# Mutating a minibinder against an HTH luxR-type domain-containing protein

The target is an HTH luxR-type domain-containing protein from Actinomycetes.

Target sequence: MSSAIALVDAGIEPVRVAVDSRDLISAAGVTHLLKNSPRVRVVTDRADAHVLLAVVNELCAQQAARLKAIAAPRIVVIAARVHDLTPSIAAQAGLANPVRRADVNTERLEKLLLGGQTLQEAPSVLSDRDLRLLRLLAEGATIAEVAQRLFCSERTVKYALHQLLDRFGLRNRVHAVAWAIRAGLL

Starting binder sequence: PSKKFRESLLRLYYVFWKVGKISNEEAERILDEAAKSEEGRKKIERLGEKVKKNPDLEENYRLIVEELR

Folding the sequences together gives this model.
């Protein structure tokens, strides 16, 4: 195990990928993307794989639970559909955010499988301060009121909000509140 | 089945998957039915060559559906 991982890290041996898919079209699609890659090899036996590549229509709670139950070292997910709640579902299952099928190409898929940017910080890493910020915003508090309640400057609140929006790909505070409510954080 | 046929079939699978306008089940049905006859297998090979030369996935999808449906 550790020797095989070290050889892959050094670029001597290709990363072995097992495909998890319920249909031939999805399996063929990802196999086609990877067919000429010298750095990745698709294998049939899951036990031989460094990475499980799951191809789903949507990463719903049921699919996330199923994938969590698979004892794979790493899981990369491609989904036909990704919506606002998908990051929360992935995070709760310890999964990286899925990549949309429309956005995938060979270079991006290789990068993900080789261990590039497959993991992002999950909503479960929200600090107590982030949660208090979101709760106050959901109650309709102004930035000044939040600052007062959190015992910090308005500049600190604006910075914290900006970091939260950027971290989770949220457009604005209204979106952040809606996202938090739908994710059950509030 | 020949290497050329297998490669052509995979190219057609990829077009159906990436374009996503029909269900994966329907795409499988279309290609499986075509592969049952010698005429259909020749169509798959010919379509595979056309798809290889053309990066326009929407046009490729139309050509496949026209020939095999």
């Amino acid at each position: 195990m550790s020797s095989a991982i070290a050889l892959v890290d050094a670029g001597i041996e290709p990363v072995r990928v097992a495909v998890d898919s319920r249909d031939l079209i999805s399996a063929a699609g990802v196999t086609h993307l990877l067919k000429n890659s010298p750095r990745v090899r698709v294998v049939t036996d899951r036990a031989d794989a460094h990475v499980l590549l799951a191809v789903v229509n949507e990463l719903c709670a049921q699919q996330a639970a199923r994938l969590k139950a698979i004892a794979a070292p790493r899981i990369v997910v491609i989904a036909a559909r990704v919506h606002d709640l998908t990051p929360s579902i992935a995070a709760q299952a310890g999964l990286a955010n899925p990549v949309r099928r429309a956005d995938v190409n060979t270079e991006r898929l290789e990068k993900l499988l080789l261990g590039g940017q497959t993991l992002q910080e999950a909503p479960s890493v929200l600090s107590d301060r982030d949660l208090r910020l979101l709760r106050l915003l959901a109650e309709g508090a102004t930035i000044a009121e939040v600052a007062q309640r959190l015992f910090c400057s308005e500049r600190t609140v604006k910075y914290a909000l900006h970091q939260l929006l950027d971290r989770f790909g949220l457009r604005n505070r209204v979106h952040a509140v809606a996202w938090a409510i739908r994710a059950g954080l509030l | 089945p020949s290497k050329k046929f297998r490669e052509s079939l995979l190219r057609l699978y990829y077009v159906f998957w990436k374009v996503g306008k029909i269900s994966n089940e329907e795409a499988e049905r279309i290609l499986d039915e075509a592969a049952k006859s010698e005429e259909g297998r020749k169509k798959i090979e010919r379509l595979g060559e056309k798809v290889k030369k053309n990066p326009d996935l929407e046009e490729n999808y139309r050509l496949i559906v026209e020939e095999l449906r």

Every structure and every effect on binding described here is a computed prediction, not a measurement.

1. What does G20N do in a loop of the binder? It is predicted to leave binding about the same. Asparagine adds a polar side chain where glycine allows an unusually flexible backbone, but neither version can be placed reliably on the target, so there are no contacts to compare. The starting sequence remains the working design.

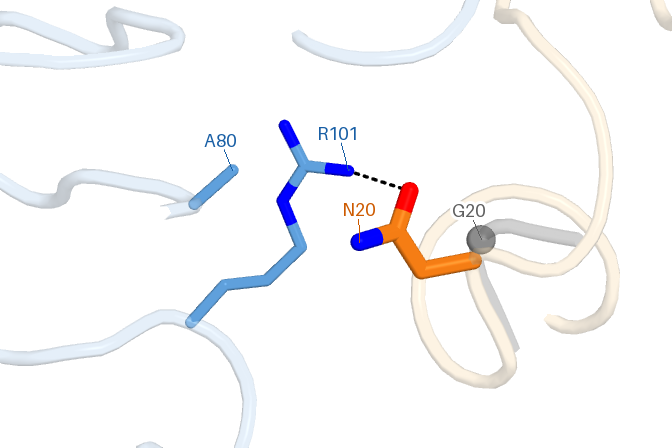
G20N near target A80 and R101, with the old residue in gray, the new side chain in orange and target residues in blue. Each close-up shows one of several predicted models, with close polar atoms joined by dashes; the text counts only contacts that most of the models share.

2. How does the binder respond to F16I in its first helix? Expected affinity hardly moves. An aromatic ring gives way to a smaller, branched side chain that is still hydrophobic. The binder has no dependable position on the target with either one, and the working design keeps F16.

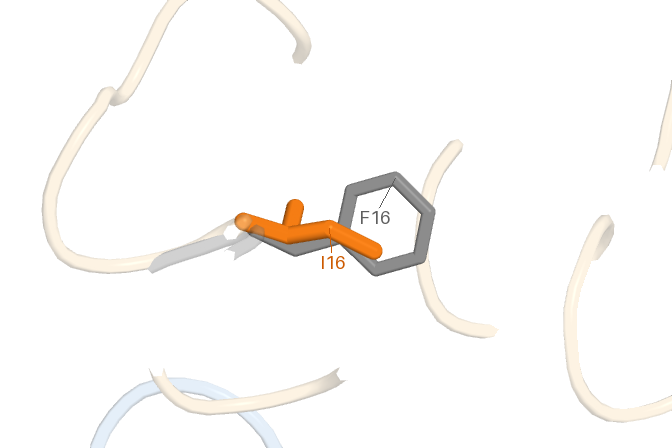
F16I in the binder's first helix, with no target residue close enough to be drawn.

3. Does it matter if one positive residue replaces another, as in K18R? This mutation is predicted to impair binding. Arginine keeps the charge at this first-helix position but spreads it over a broader, flat group. With the complex uncertain before and after, contacts cannot explain the difference. K18 stays.

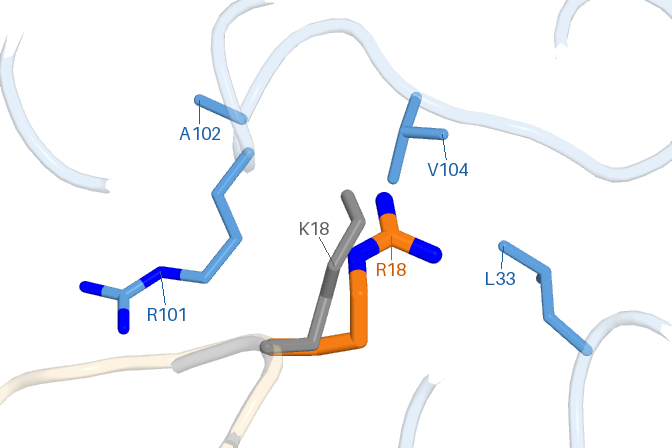
K18R with target L33, R101, A102 and V104.

4. What about R11Y+V19T, both in the first helix? The pair is predicted to improve binding, and the binder now takes up a defined position on the target. Its new Y11 rests against target H32, while T19 makes no lasting contact. An aromatic ring may suit that histidine better than a charged arginine does, but threonine could also act through the binder's own structure, so neither mutation can take the credit alone. Both enter the working design.

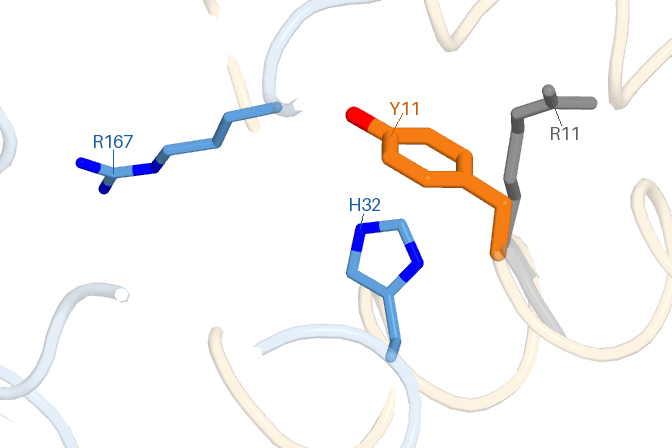
R11Y with target H32 and R167.

5. Where does Y13W+K53H lead? It is expected to reduce affinity. In the working design, binder Y13 lies against target I25 and A28, and K53, in the binder's third helix, has no regular partner on the target. The variant no longer has a clear placement. Tryptophan may be too bulky for the space at position 13, although the histidine could contribute as well. Neither mutation is kept.

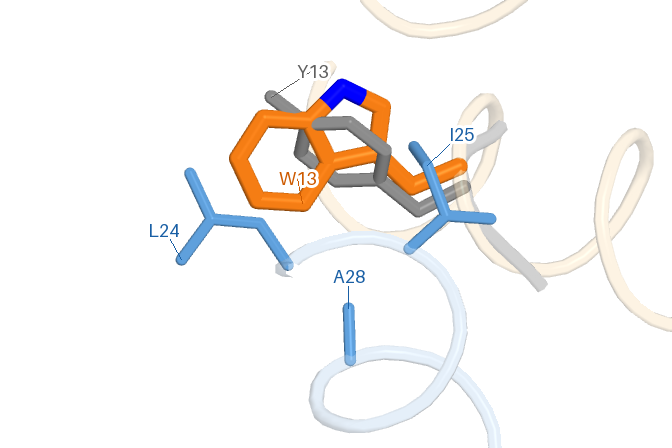
Y13W with target L24, I25 and A28.

6. What follows from L10M+Y14S in the first helix? The prediction is impaired binding. Binder L10 ordinarily meets target A28 and H32, and binder Y14 covers target G29, H32 and L33; after the mutations, the arrangement of the complex is uncertain. A glycine leaves room on a helix surface for a large ring, and serine is probably too small to fill the space over G29. Its effect cannot be separated from that of methionine, and the working design is unchanged.

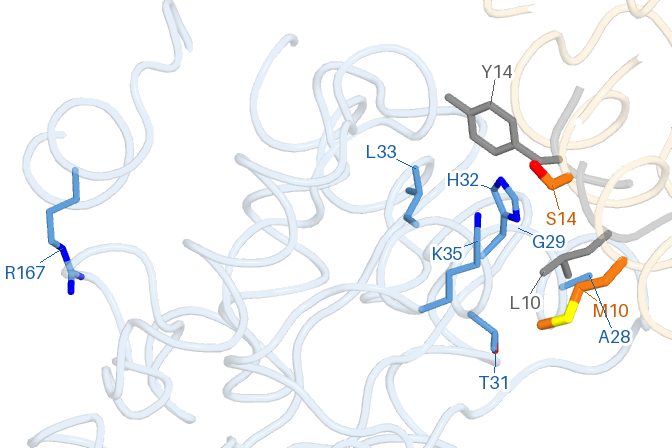
L10M+Y14S with target residues including A28, G29, H32 and L33.

7. Suppose two tyrosines are exchanged at once, in Y11Q+Y13I? Predicted binding stays about level. Binder Q11 takes over the contact with target H32, and I13 meets target I25 and A28 as tyrosine does. Elsewhere, binder L10 loses target A28 and H32, and binder E28 loses a hydrogen bond to the backbone of target L24. Neither mutated position seems to require a ring, at least in this combination, but the working design keeps both tyrosines.

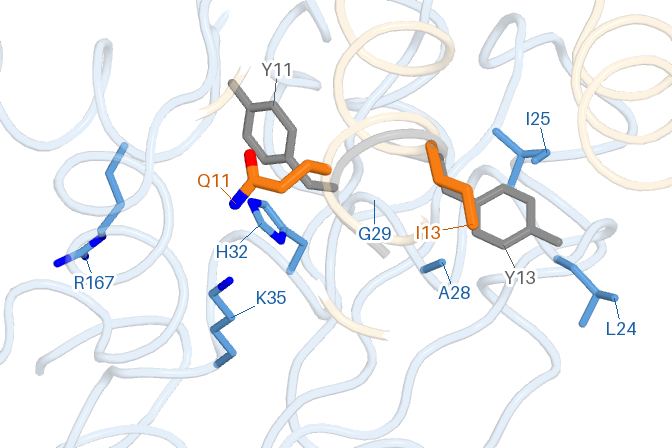
Y11Q+Y13I with target residues including L24, I25, A28 and H32.

8. What is the effect of W17K in the first helix? It is predicted to impair binding severely. Binder W17 nestles among target I25, S26, G29, V30, L33, V55, R101 and V104, and its backbone forms a hydrogen bond to R101. With lysine, no reliable complex emerges. The likely reason is that a slender, charged chain cannot replace a broad ring in a largely hydrophobic pocket, where burying a charge is costly. W17 is retained.

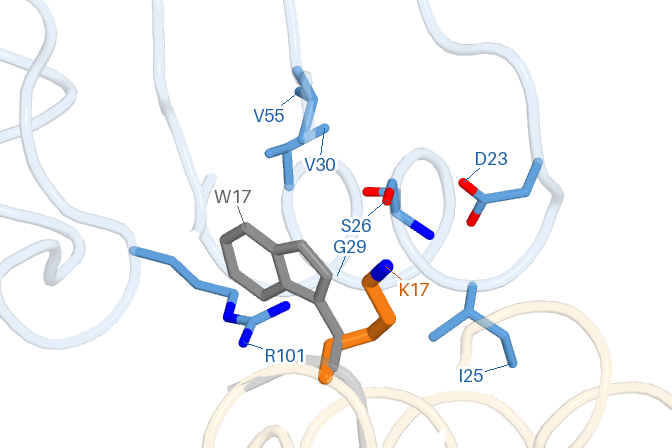
W17K with target residues including I25, G29, V30, V55 and R101.

9. How do two glutamates fare, in L10E+Y14E? They are expected to reduce affinity sharply. The packing of binder L10 and Y14 along the target helix, at A28, G29, H32 and L33, gives way to an undefined placement. Glutamate prefers water to such a mostly nonpolar surface, and two negative charges a helical turn apart may also repel each other. Again the two positions change together, so their shares are unknown. The variant is set aside.

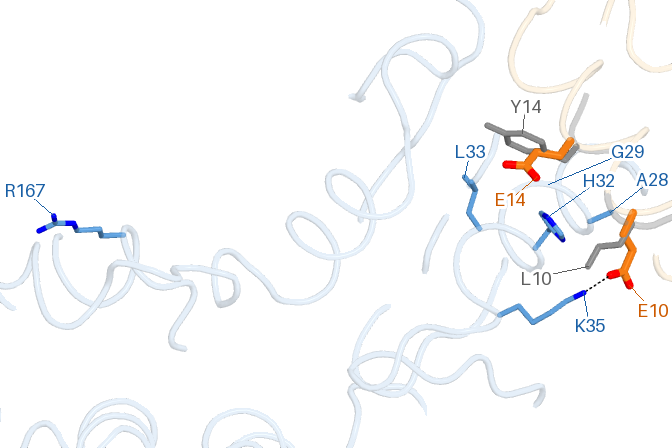
L10E+Y14E with target residues including A28, G29, H32 and L33.

10. And if the replacements are uncharged, as in L10A+W17Y? This variant is predicted to impair binding greatly. Both side chains shrink, one facing target A28 and H32 and the other in the pocket lined by target V30, L33 and V55, and the binder loses its defined position. Together with W17K, this suggests that the pocket favors the full size of tryptophan, though alanine may account for some of the loss. The working design keeps L10 and W17.

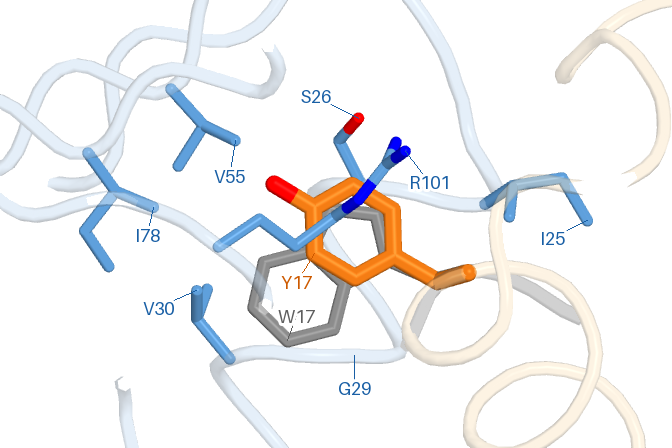
W17Y with target residues including I25, V30, V55, I78 and R101.

11. What happens in the binder's second helix with N24Y? Expected affinity falls steeply. Binder N24 forms hydrogen bonds to target D23 and S26 while fitting against D23 and I25, whereas the tyrosine variant cannot be placed with confidence. A short amide can both donate and accept hydrogen bonds close to the backbone. Tyrosine carries its hydroxyl much farther out, so it probably misses these partners and crowds the site. N24 stays.

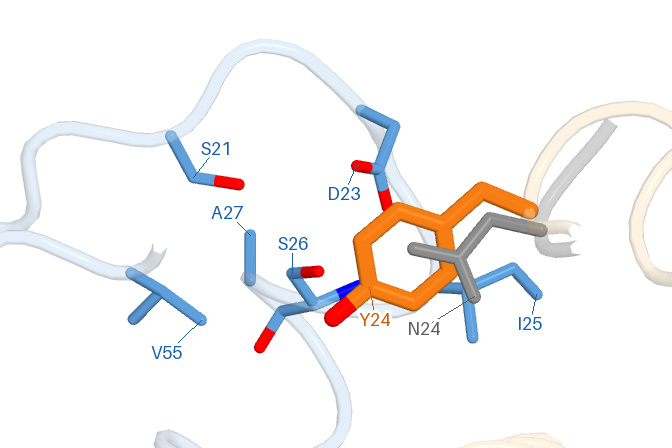
N24Y with target residues including D23, I25 and S26.

12. What does a tyrosine do in the third helix, with K53Y? It is expected to enhance affinity. Neither lysine nor tyrosine holds a steady contact with the target here, so the interface does not explain the gain. An effect on how the binder's own helices fit together is possible, but that is conjecture. K53Y joins R11Y and V19T in the working design.

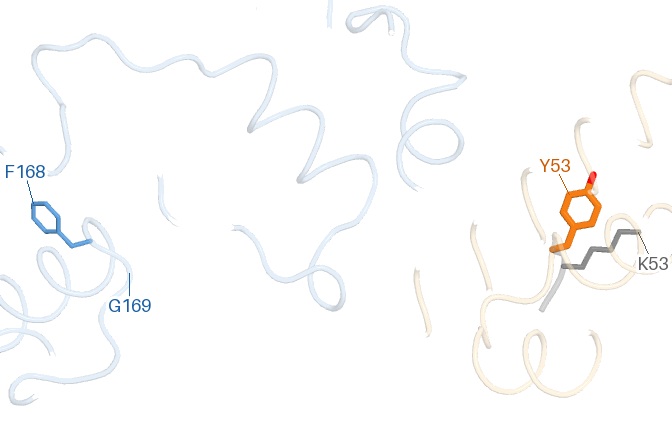
K53Y with target F168 and G169.

13. How does the neutral side chain of K18Q compare with lysine? The mutation is predicted to impair binding strongly. Binder K18 donates a hydrogen bond to the backbone of target A102 and lies along target V104; with glutamine, the complex becomes uncertain. Glutamine is shorter and uncharged, but arginine also fares poorly in the starting design, so lysine's particular reach and shape may matter as well as its charge. The working design retains K18.

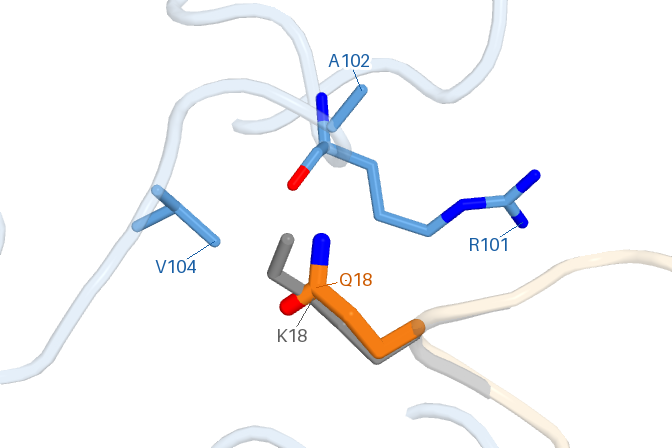
K18Q with target R101, A102 and V104.

14. What comes of A27V in the binder's second helix? It is expected to reduce affinity. Valine touches target I25 just as alanine does, but other contacts disappear: binder L10 with target H32, binder W17 with target V104, and binder E28 with target L24. The added bulk may nudge the binder away from its close fit, which would explain why a small mutation is felt across the interface. Alanine is kept.

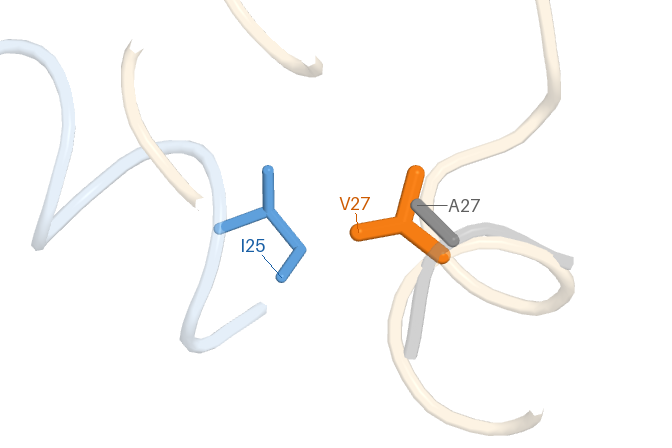
A27V with target I25.

15. What if two first-helix rings become branched side chains, in Y13V+F16I? Binding is predicted to be impaired. In the current working design, Y13 reaches target L24, I25 and A28, while V13 reaches only the latter two. Binder F16 grazes target I25, a contact that I16 does not sustain, and binder E28 also parts from target L24. Poorer coverage of L24 is a plausible cause, though the two mutations are not separated in this setting. Neither is carried forward.

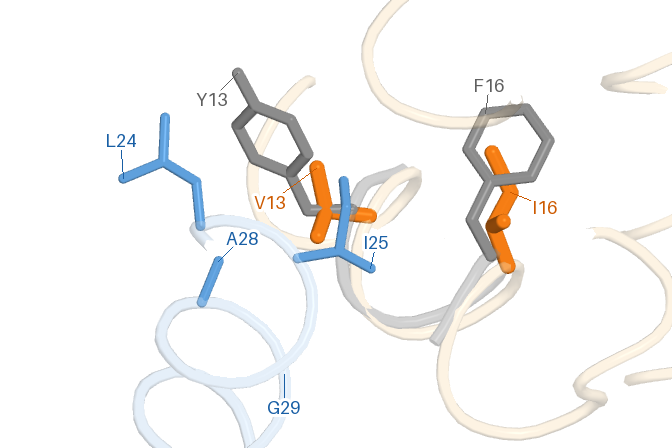
Y13V+F16I with target L24, I25, A28 and G29.

16. Does E28Y, in the second helix, make a difference? Affinity is expected to remain much the same. Both glutamate and tyrosine lie against target L24 and I25. A ring might seem the better partner for these hydrophobic residues, but the carbon portion of glutamate apparently serves about as well. The working design continues with E28.

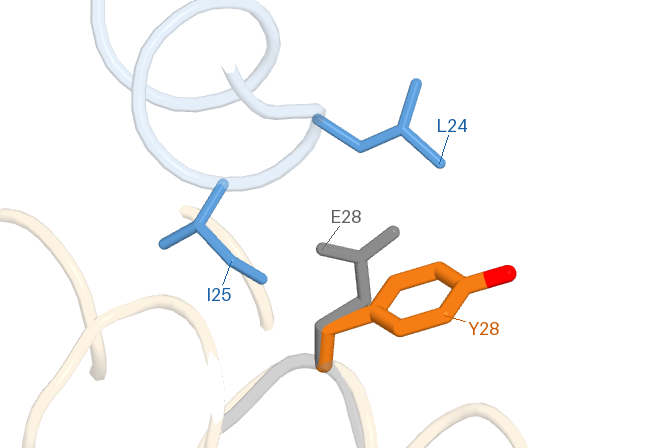
E28Y with target L24 and I25.

17. What does a positive charge bring to the first helix, with Y13R? It is predicted to improve binding greatly. Arginine lies against target L24, I25 and A28, the same partners that tyrosine has, so the contacts alone do not account for the gain. Its flexible carbon chain may follow this surface more closely than a rigid ring or a short branched group, while its charged tip stays in water. Y13R becomes part of the working design.

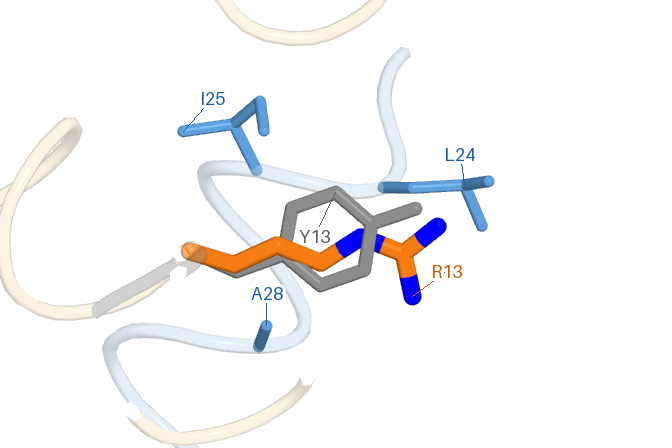
Y13R with target L24, I25 and A28.

18. How does the design respond to R13Y+Y53N? The pair is expected to reduce affinity by a wide margin. The restored tyrosine meets target I25 and A28 but lacks arginine's contact with L24, and binder position 53 has no stable target contact either way. The previous variant suggests that losing arginine explains much of the drop, while asparagine's share is unknown. R13 and Y53 both stay.

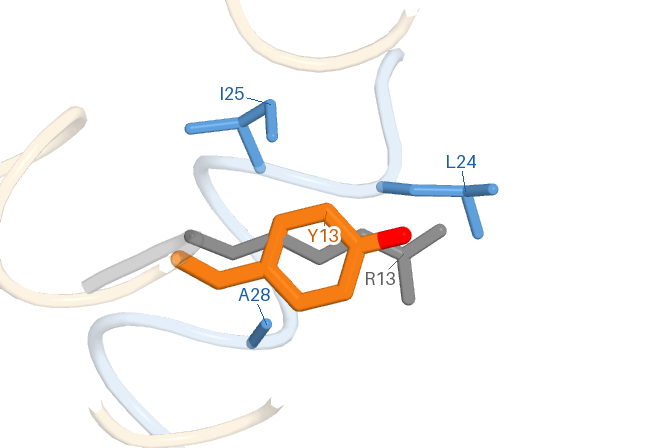
R13Y with target L24, I25 and A28.

The best design overall carries R11Y+Y13R+V19T+K53Y. It has a confidently modelled interface and is predicted to bind far better than the starting binder.

Final binder sequence: PSKKFRESLLYLRYVFWKTGKISNEEAERILDEAAKSEEGRKKIERLGEKVKYNPDLEENYRLIVEELR

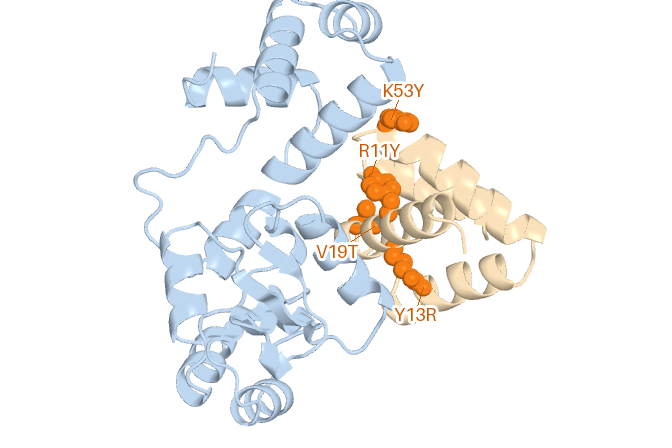
The whole final complex, with the target in pale blue, the binder in pale orange and the side chains that differ from the start as orange spheres.

What, then, does this target want from a binder? The predictions favor two binder helices laid against the target's stretch from D23 to L33. At the center is a tryptophan at binder position 17, in a pocket that includes target V30, L33, V55, I78 and V104. Beside it, they favor lysine at 18 to reach the backbone of target A102, and leucine at 10 with tyrosine at 14, judged only as a pair, to cover the target helix around H32. In the second helix, they favor asparagine at 24 for hydrogen bonds to target D23 and S26, and a small alanine at 27 against target I25.

Arginine is the preferred residue among those tried at binder position 13, where it spans target L24, I25 and A28. Binder positions 11 and 28 appear more tolerant. Tyrosine at 53 improves predicted binding without a steady target contact, while T19 is supported only in company with Y11. The predictions argue against shrinking or charging W17, replacing K18 with arginine or glutamine, adding bulk at 24 or 27, and trading the L10 and Y14 pair for acidic side chains or ones that cover less surface.